Client: The target is an archaeal zinc finger ZPR1-type domain-containing protein. Its surface mixes oily side chains with charges and backbone polar groups, so how does a binder cover the former without stranding the latter away from water?

The target sequence is: MLIQCPICKKGKLNFESRKHEIPYFGEVIETLVYCPICGYKHVDTLTFGEKEPVRYILKVSGEEDLKIRVVRSSRCRIKIPELGVTVTPGAYCEGFISNVEGVLCRIEDVVKFARRWNEKKANKLLLEIDKIKKGKKEIHLIFEDPTGNSAIISKKVRKEKLEI

The starting 79-residue minibinder is: GISLLSLYRQFLEIANNLDLDPPNNPQEIAIMLAEAYFETTGDKEEIKRALKQVAIVLKIQDPDVDVEEAEKEFEKRIQ

Structure prediction before any mutation:
């Protein structure tokens, strides 16, 4: 498939995929669209089976919960109500395979940059994230995915039908 | 490690929902991030390339985004 790169308009987009077998969950396909000229890339995830809009709710209570595996598609909204955090997927949002700590670190990276316009609130939020990473604060991690391609992989997760 | 482009994408997705009173203009947010990243890395050309990619992605959603203006404004701020 030879599509011109929309960024540099000099390269052709390459498409690659990789299968992941995740214990207790099954197969996930990680896709990569990439321009070798300018380095543009987009990563996403796909799962098998019939897809319905889904919500996952995980109570994160301690350091062991940071290791819980997650699969996020590019259509997944992420919420952490205790932090007032909502990650709303945009047009070029990426999917990923990671864990709870990785989600927190991605949010933490953004909050560090937010110090430029609201240092007090950003620093307070960074302290709260640090407490969570040290097991000193409980939160709920919520994935809402209208495509059904996301999951939080844990015996204690609650899975609900997402109404749209 | 997260790439600069991935960080810009995540920032654009997250910042409007943090109640941190960010600028209302996504292009301005991208320029501010590029400036901050330049302060820590010093690699002007890498950050210009990343900013161009972010600006083009933003333009798909908002045709009023000016990629060349964003690059020029970034260079002005780091001088």

Consultant: That depends on where each side chain sits. All structures and binding changes here are computed, and none is confirmed by measurement. Each round makes replacements in the binder and is compared with the best design so far, initially the starting design, which has no reliable docked position.

Client: Are Glu13 to Tyr and Pro22 to Ser harmful or helpful?

Consultant: Harmful, the predictions suggest. Helix 1 loses a charge and a loop loses a rigid proline, but neither version docks convincingly, so contacts cannot explain it.

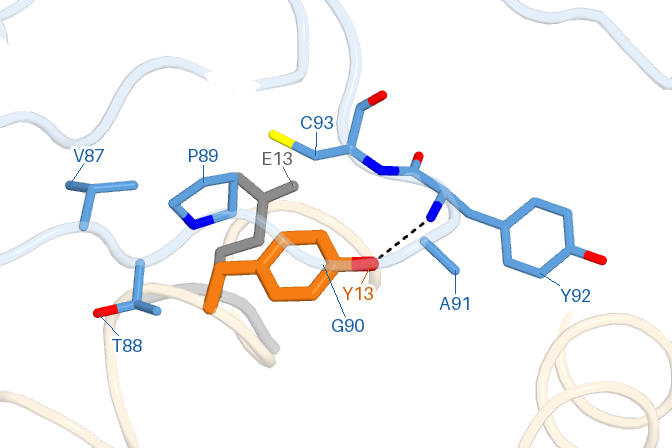
Glu13 to Tyr near target Val87 and Tyr92, with the old side chain gray, the new one orange and target residues blue. Only one of the repeated predictions is pictured each time, with dashes for its possible hydrogen bonds; the text goes by what most predictions agree on, which may be fewer bonds.

Client: Is binding enhanced by Leu20 to Lys with Ile56 to Val?

Consultant: No, predicted binding is diminished. The loop trades hydrocarbon for charge and a helix 3 side chain shrinks, with the placement still uncertain.

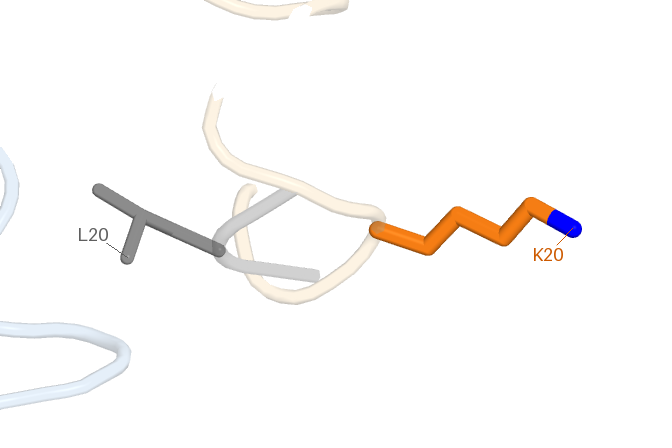
Leu20 to Lys, old binder overlaid on the new pose, with no target residue near enough to draw.

Client: With Glu13 to Gly and Pro23 to Glu, is binding stronger or weaker?

Consultant: Weaker, as modelled. Glycine may loosen helix 1 and losing proline may loosen the loop, though no dependable complex supports either idea.

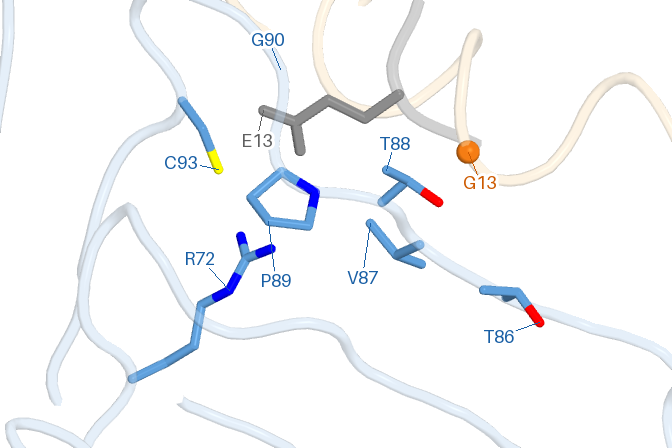
Glu13 to Gly near target Arg72 and Thr88.

Client: Would Leu33 to Ile with Val57 to Ile gain or lose affinity?

Consultant: Likely neither; predicted affinity holds. These conservative replacements in helices 2 and 3 leave the docking unresolved, and neither is kept.

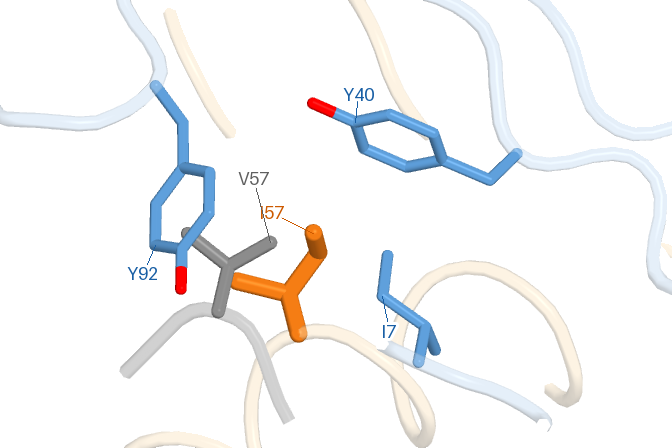
Val57 to Ile near target Ile7, Tyr40 and Tyr92.

Client: Do Phe11 to Ala and Glu13 to Ile make a tighter or looser binder?

Consultant: Looser, by prediction. Helix 1 gives up an aromatic ring and a charge, with no trustworthy contacts to show which matters.

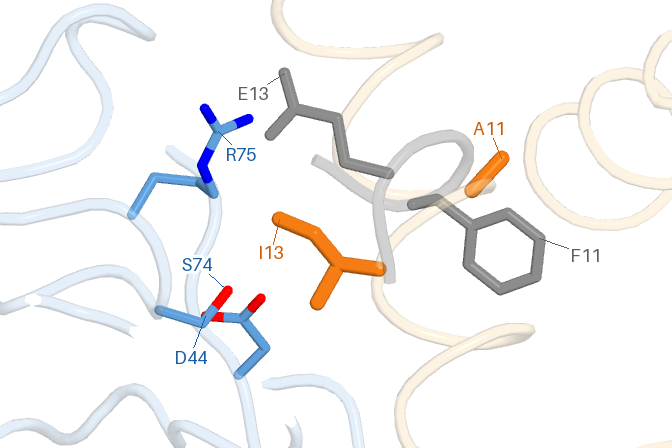
Glu13 to Ile and Phe11 to Ala, old binder overlaid on the new pose, with target Asp44, Ser74 and Arg75.

Client: What happens to binding with Phe11 to Val and Glu35 to Trp?

Consultant: It is expected to go down. Helix 1 loses a ring and helix 2 gains one, but the binder's position remains undefined.

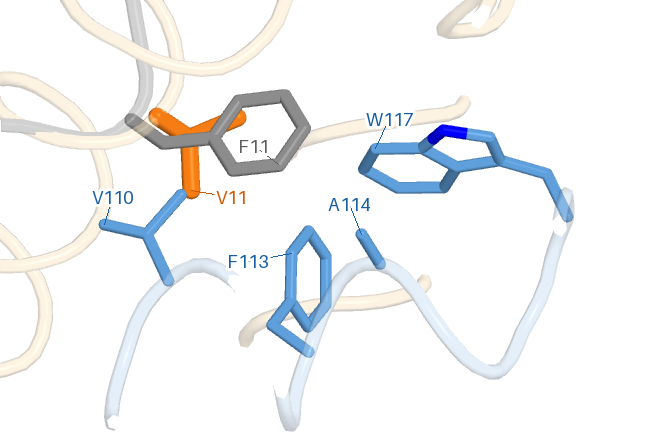
Phe11 to Val near target Val110, Phe113 and Trp117.

Client: Is Arg9 to Lys harmful or helpful?

Consultant: Apparently neither, in the predictions. Helix 1 keeps its positive charge, docking stays uncertain, and the replacement is set aside.

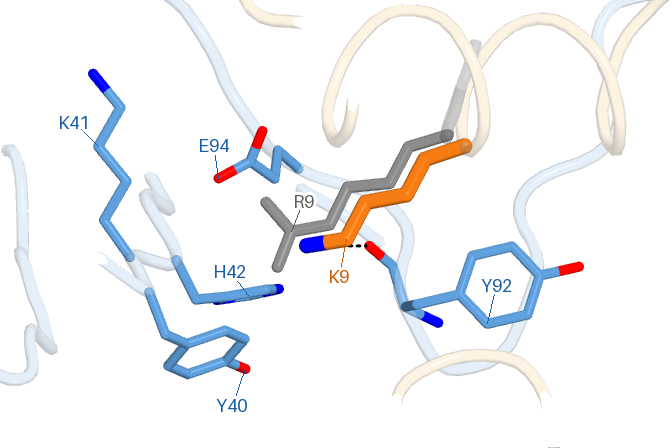
Arg9 to Lys near target Lys41, Tyr92 and Glu94.

Client: Do Leu20 to Gln and Ile56 to Tyr enhance binding?

Consultant: No, modelled binding is diminished. Both add polar groups where there was only hydrocarbon, though without a settled complex the cause is unclear.

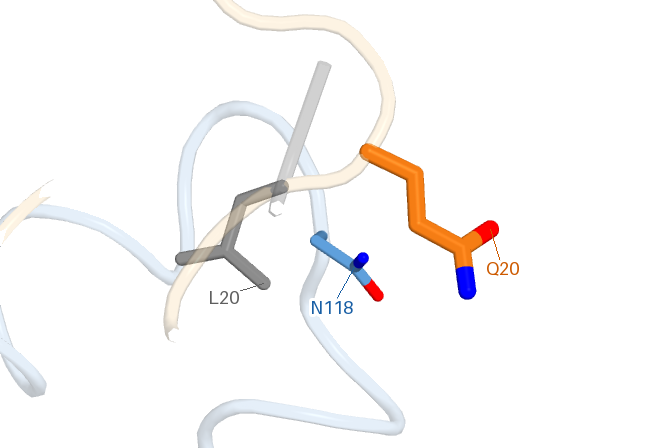
Leu20 to Gln, old binder overlaid on the new pose, with target Asn118.

Client: Stronger or weaker for Glu13 to Lys?

Consultant: Predicted weaker. This reverses a charge on helix 1, and no reliable contacts account for the result. The starting design remains the best design so far.

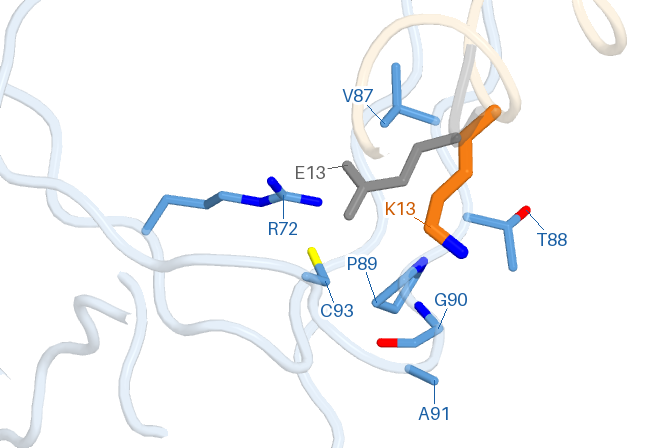
Glu13 to Lys near target Arg72 and Val87.

Client: Is Gln10 to Phe likely to gain or lose affinity?

Consultant: Gain, according to the predictions, and a credible complex now appears. The new ring on helix 1 rests against target Val87, Arg106 and Ile107, between a strand and a helix. It probably covers their hydrocarbon, including the arginine's stem, better than a polar amide could, anchoring the binder. Phe10 is carried forward.

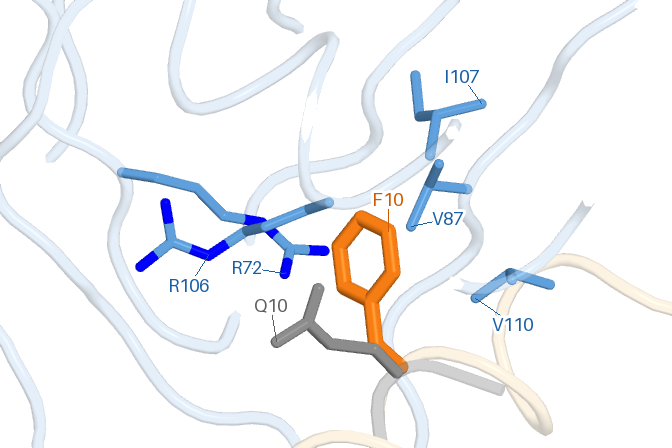
Gln10 to Phe among target Val87, Arg106, Ile107 and Val110.

Client: Is the Pro22 to Ala variant tighter or looser?

Consultant: Tighter, as computed. Both residues lie against target Trp117, but the surrounding loop changes partners. Binder Asp21 now touches target Trp117 and Asn118 and hydrogen-bonds to the latter. Binder Leu20 loses its backbone hydrogen bonds to those two, and binder Glu39 its salt bridge to target Arg116. Alanine may let the loop settle more favorably, and it stays.

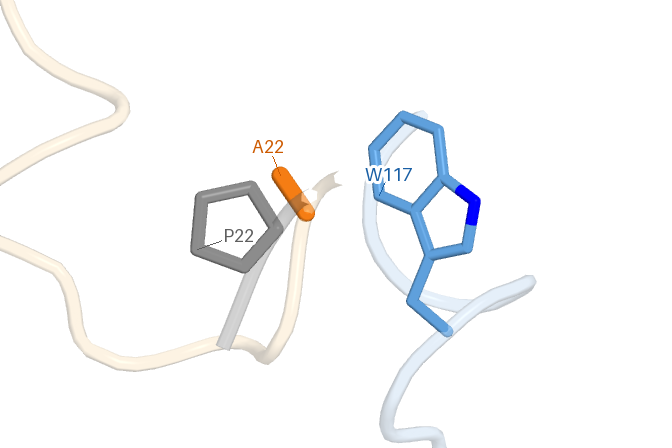
Pro22 to Ala beside target Trp117.

Client: What do Leu7 to Phe and Glu13 to Leu do to binding?

Consultant: It is predicted to stay put. On helix 1, Phe7 adds target Val110 to the existing contact with Asp109. Leu13 gives up the salt bridge to target Arg72, reaches Pro89 and Tyr92, and keeps the backbone hydrogen bond to Thr88. Binder Leu20 also gains target Val111, while binder Ala36 leaves Phe113. Gains and losses may cancel, and neither replacement is adopted.

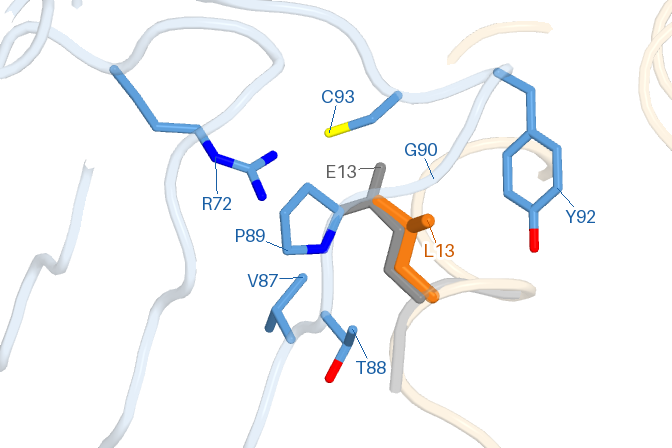
Glu13 to Leu near target Arg72, Pro89 and Tyr92.

Client: Are Ile29 to Phe and Gln53 to Leu harmful or helpful?

Consultant: Very harmful, by prediction, and the well-defined complex is lost. Ile29 on helix 2 only grazes target Phe113, and Gln53 on helix 3 only brushes Cys38 and Gly39. Phenylalanine might crowd the interface, or leucine might suit exposed backbone poorly; the pair cannot be separated.

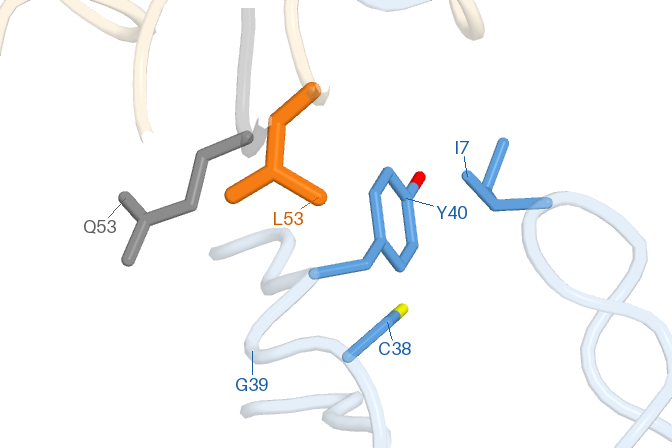
Gln53 to Leu near target Cys38, Gly39 and Tyr40.

Client: Is binding enhanced by Arg9 to Ser with Phe11 to Tyr?

Consultant: No, it is predicted to be diminished. Ser9 still hydrogen-bonds to the backbone of target Tyr92 and adds Cys93, but loses the bond to Lys41 and the salt bridge to Glu94. Tyr11 keeps phenylalanine's partners, target Val110, Phe113 and Trp117, while bringing a hydroxyl into oily surroundings. Either could be costly.

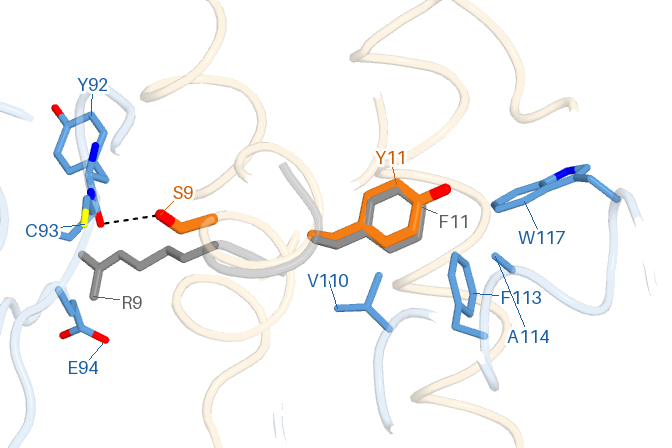
Arg9 to Ser and Phe11 to Tyr, with target Tyr92, Glu94, Phe113 and Trp117.

Client: Stronger or weaker for Asn17 to Ser with Val57 to Leu?

Consultant: Stronger, in the model. Ser17 on helix 1 preserves the hydrogen bond to target Thr86's backbone and adds contact with Val85. The longer Leu57 on helix 3 keeps target Tyr92 and reaches Ile7, while binder Leu18 gains target Val111. A snugger fit is plausible, though the credit cannot be divided. Both are kept.

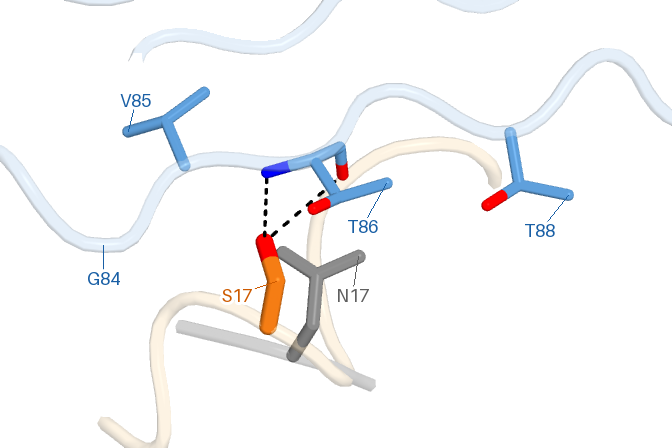
Asn17 to Ser near target Val85 and Thr86.

Client: Would Arg9 to Lys with Ile29 to Val gain or lose affinity?

Consultant: A gain is predicted. Lys9 retains the salt bridge to target Glu94 and lies against Tyr92, without arginine's hydrogen bonds to the target backbone. Val29 sits against target Phe113 and Trp117, which isoleucine only skims, so less bulk may let helix 2 approach. Lys9 alone made little difference earlier, but in a poorly docked binder, so that does not isolate valine's role. Both go forward.

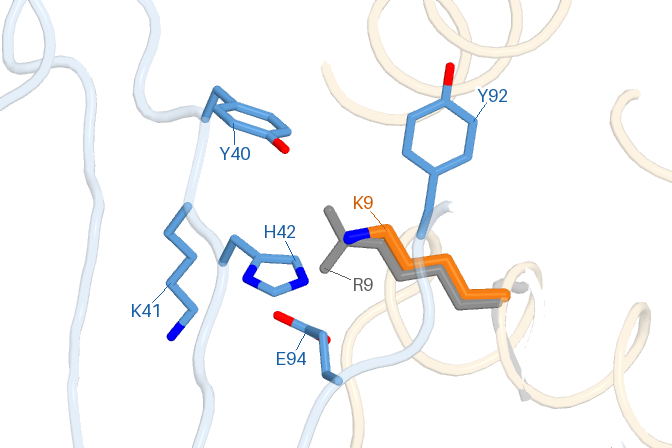
Arg9 to Lys beside target Tyr92 and Glu94.

Client: Tighter or looser with Ile60 to Glu and Lys76 to Arg?

Consultant: Neither; computed affinity roughly matches the best design so far. Position 60 on helix 3 exchanges faint contact with target Pro6 and Tyr92 for a hydrogen bond to Tyr92, perhaps worth little when water competes. Position 76 on helix 4 has no lasting target contact either way. Both are dropped.

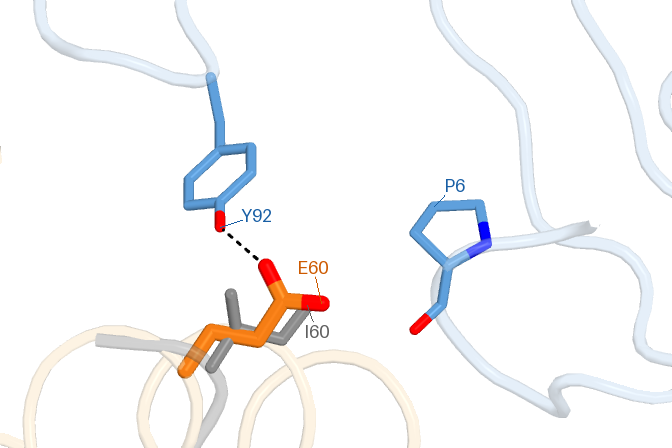
Ile60 to Glu near target Pro6 and Tyr92.

Client: What happens to binding with Leu20 to Phe?

Consultant: It is expected to fall. The ring keeps leucine's partners, target Val111, Ala114, Lys121 and Ala122, and adds Asn118, but its neighbors pay. Binder Asp19 loses its salt bridge to target Lys121, Asp21 leaves target Trp117, and Leu18 moves from target Val111 to Val85 and Leu125. The bulk seems to displace a loop that already fits.

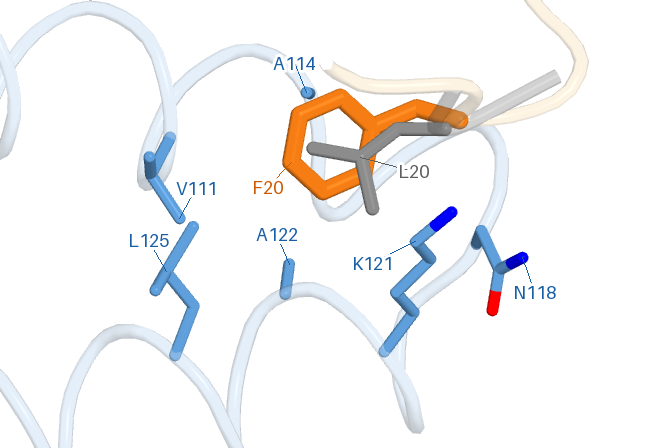
Leu20 to Phe among target Val111, Ala114, Asn118 and Lys121.

Client: Which design is best overall?

Consultant: The one combining Arg9 to Lys, Gln10 to Phe, Asn17 to Ser, Pro22 to Ala, Ile29 to Val and Val57 to Leu. It has a well-defined modelled interface and is predicted to bind far better than the start.

Its sequence is: GISLLSLYKFFLEIANSLDLDAPNNPQEVAIMLAEAYFETTGDKEEIKRALKQVAILLKIQDPDVDVEEAEKEFEKRIQ

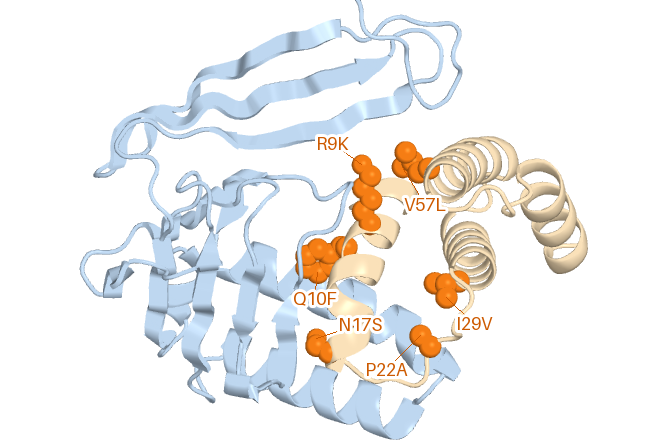
The final complex, target pale blue and binder pale orange, with side chains that differ from the start as orange spheres.

Client: What does this target want from a binder?

Consultant: The predictions favor a hydrophobic center on helix 1. Binder Phe10, the clearest single lesson, joins Ile14 against target Val87, Ile107 and Val110. Binder Phe11, a compact Val29 and Met32 cover target Phe113 and Trp117. In the loop, leucine suits position 20 and alanine position 22, while on helix 3 Leu57 reaches target Ile7, Tyr40 and Tyr92.

Around that center they favor matched polar groups: a positive residue at binder position 9 for target Glu94, Asp19 for target Lys121, and small hydrogen-bonding Ser17 for target Thr86's backbone. Binder Glu13 pairs with target Arg72, though leucine is tolerated there alongside Phe7.

They disfavor phenylalanine at binder position 20 and, with blame unresolved within each pair, Ser9 with Tyr11 and especially Phe29 with Leu53. Added bulk is favored where it covers open hydrophobic surface, and is best avoided where it pushes neighbors off their partners.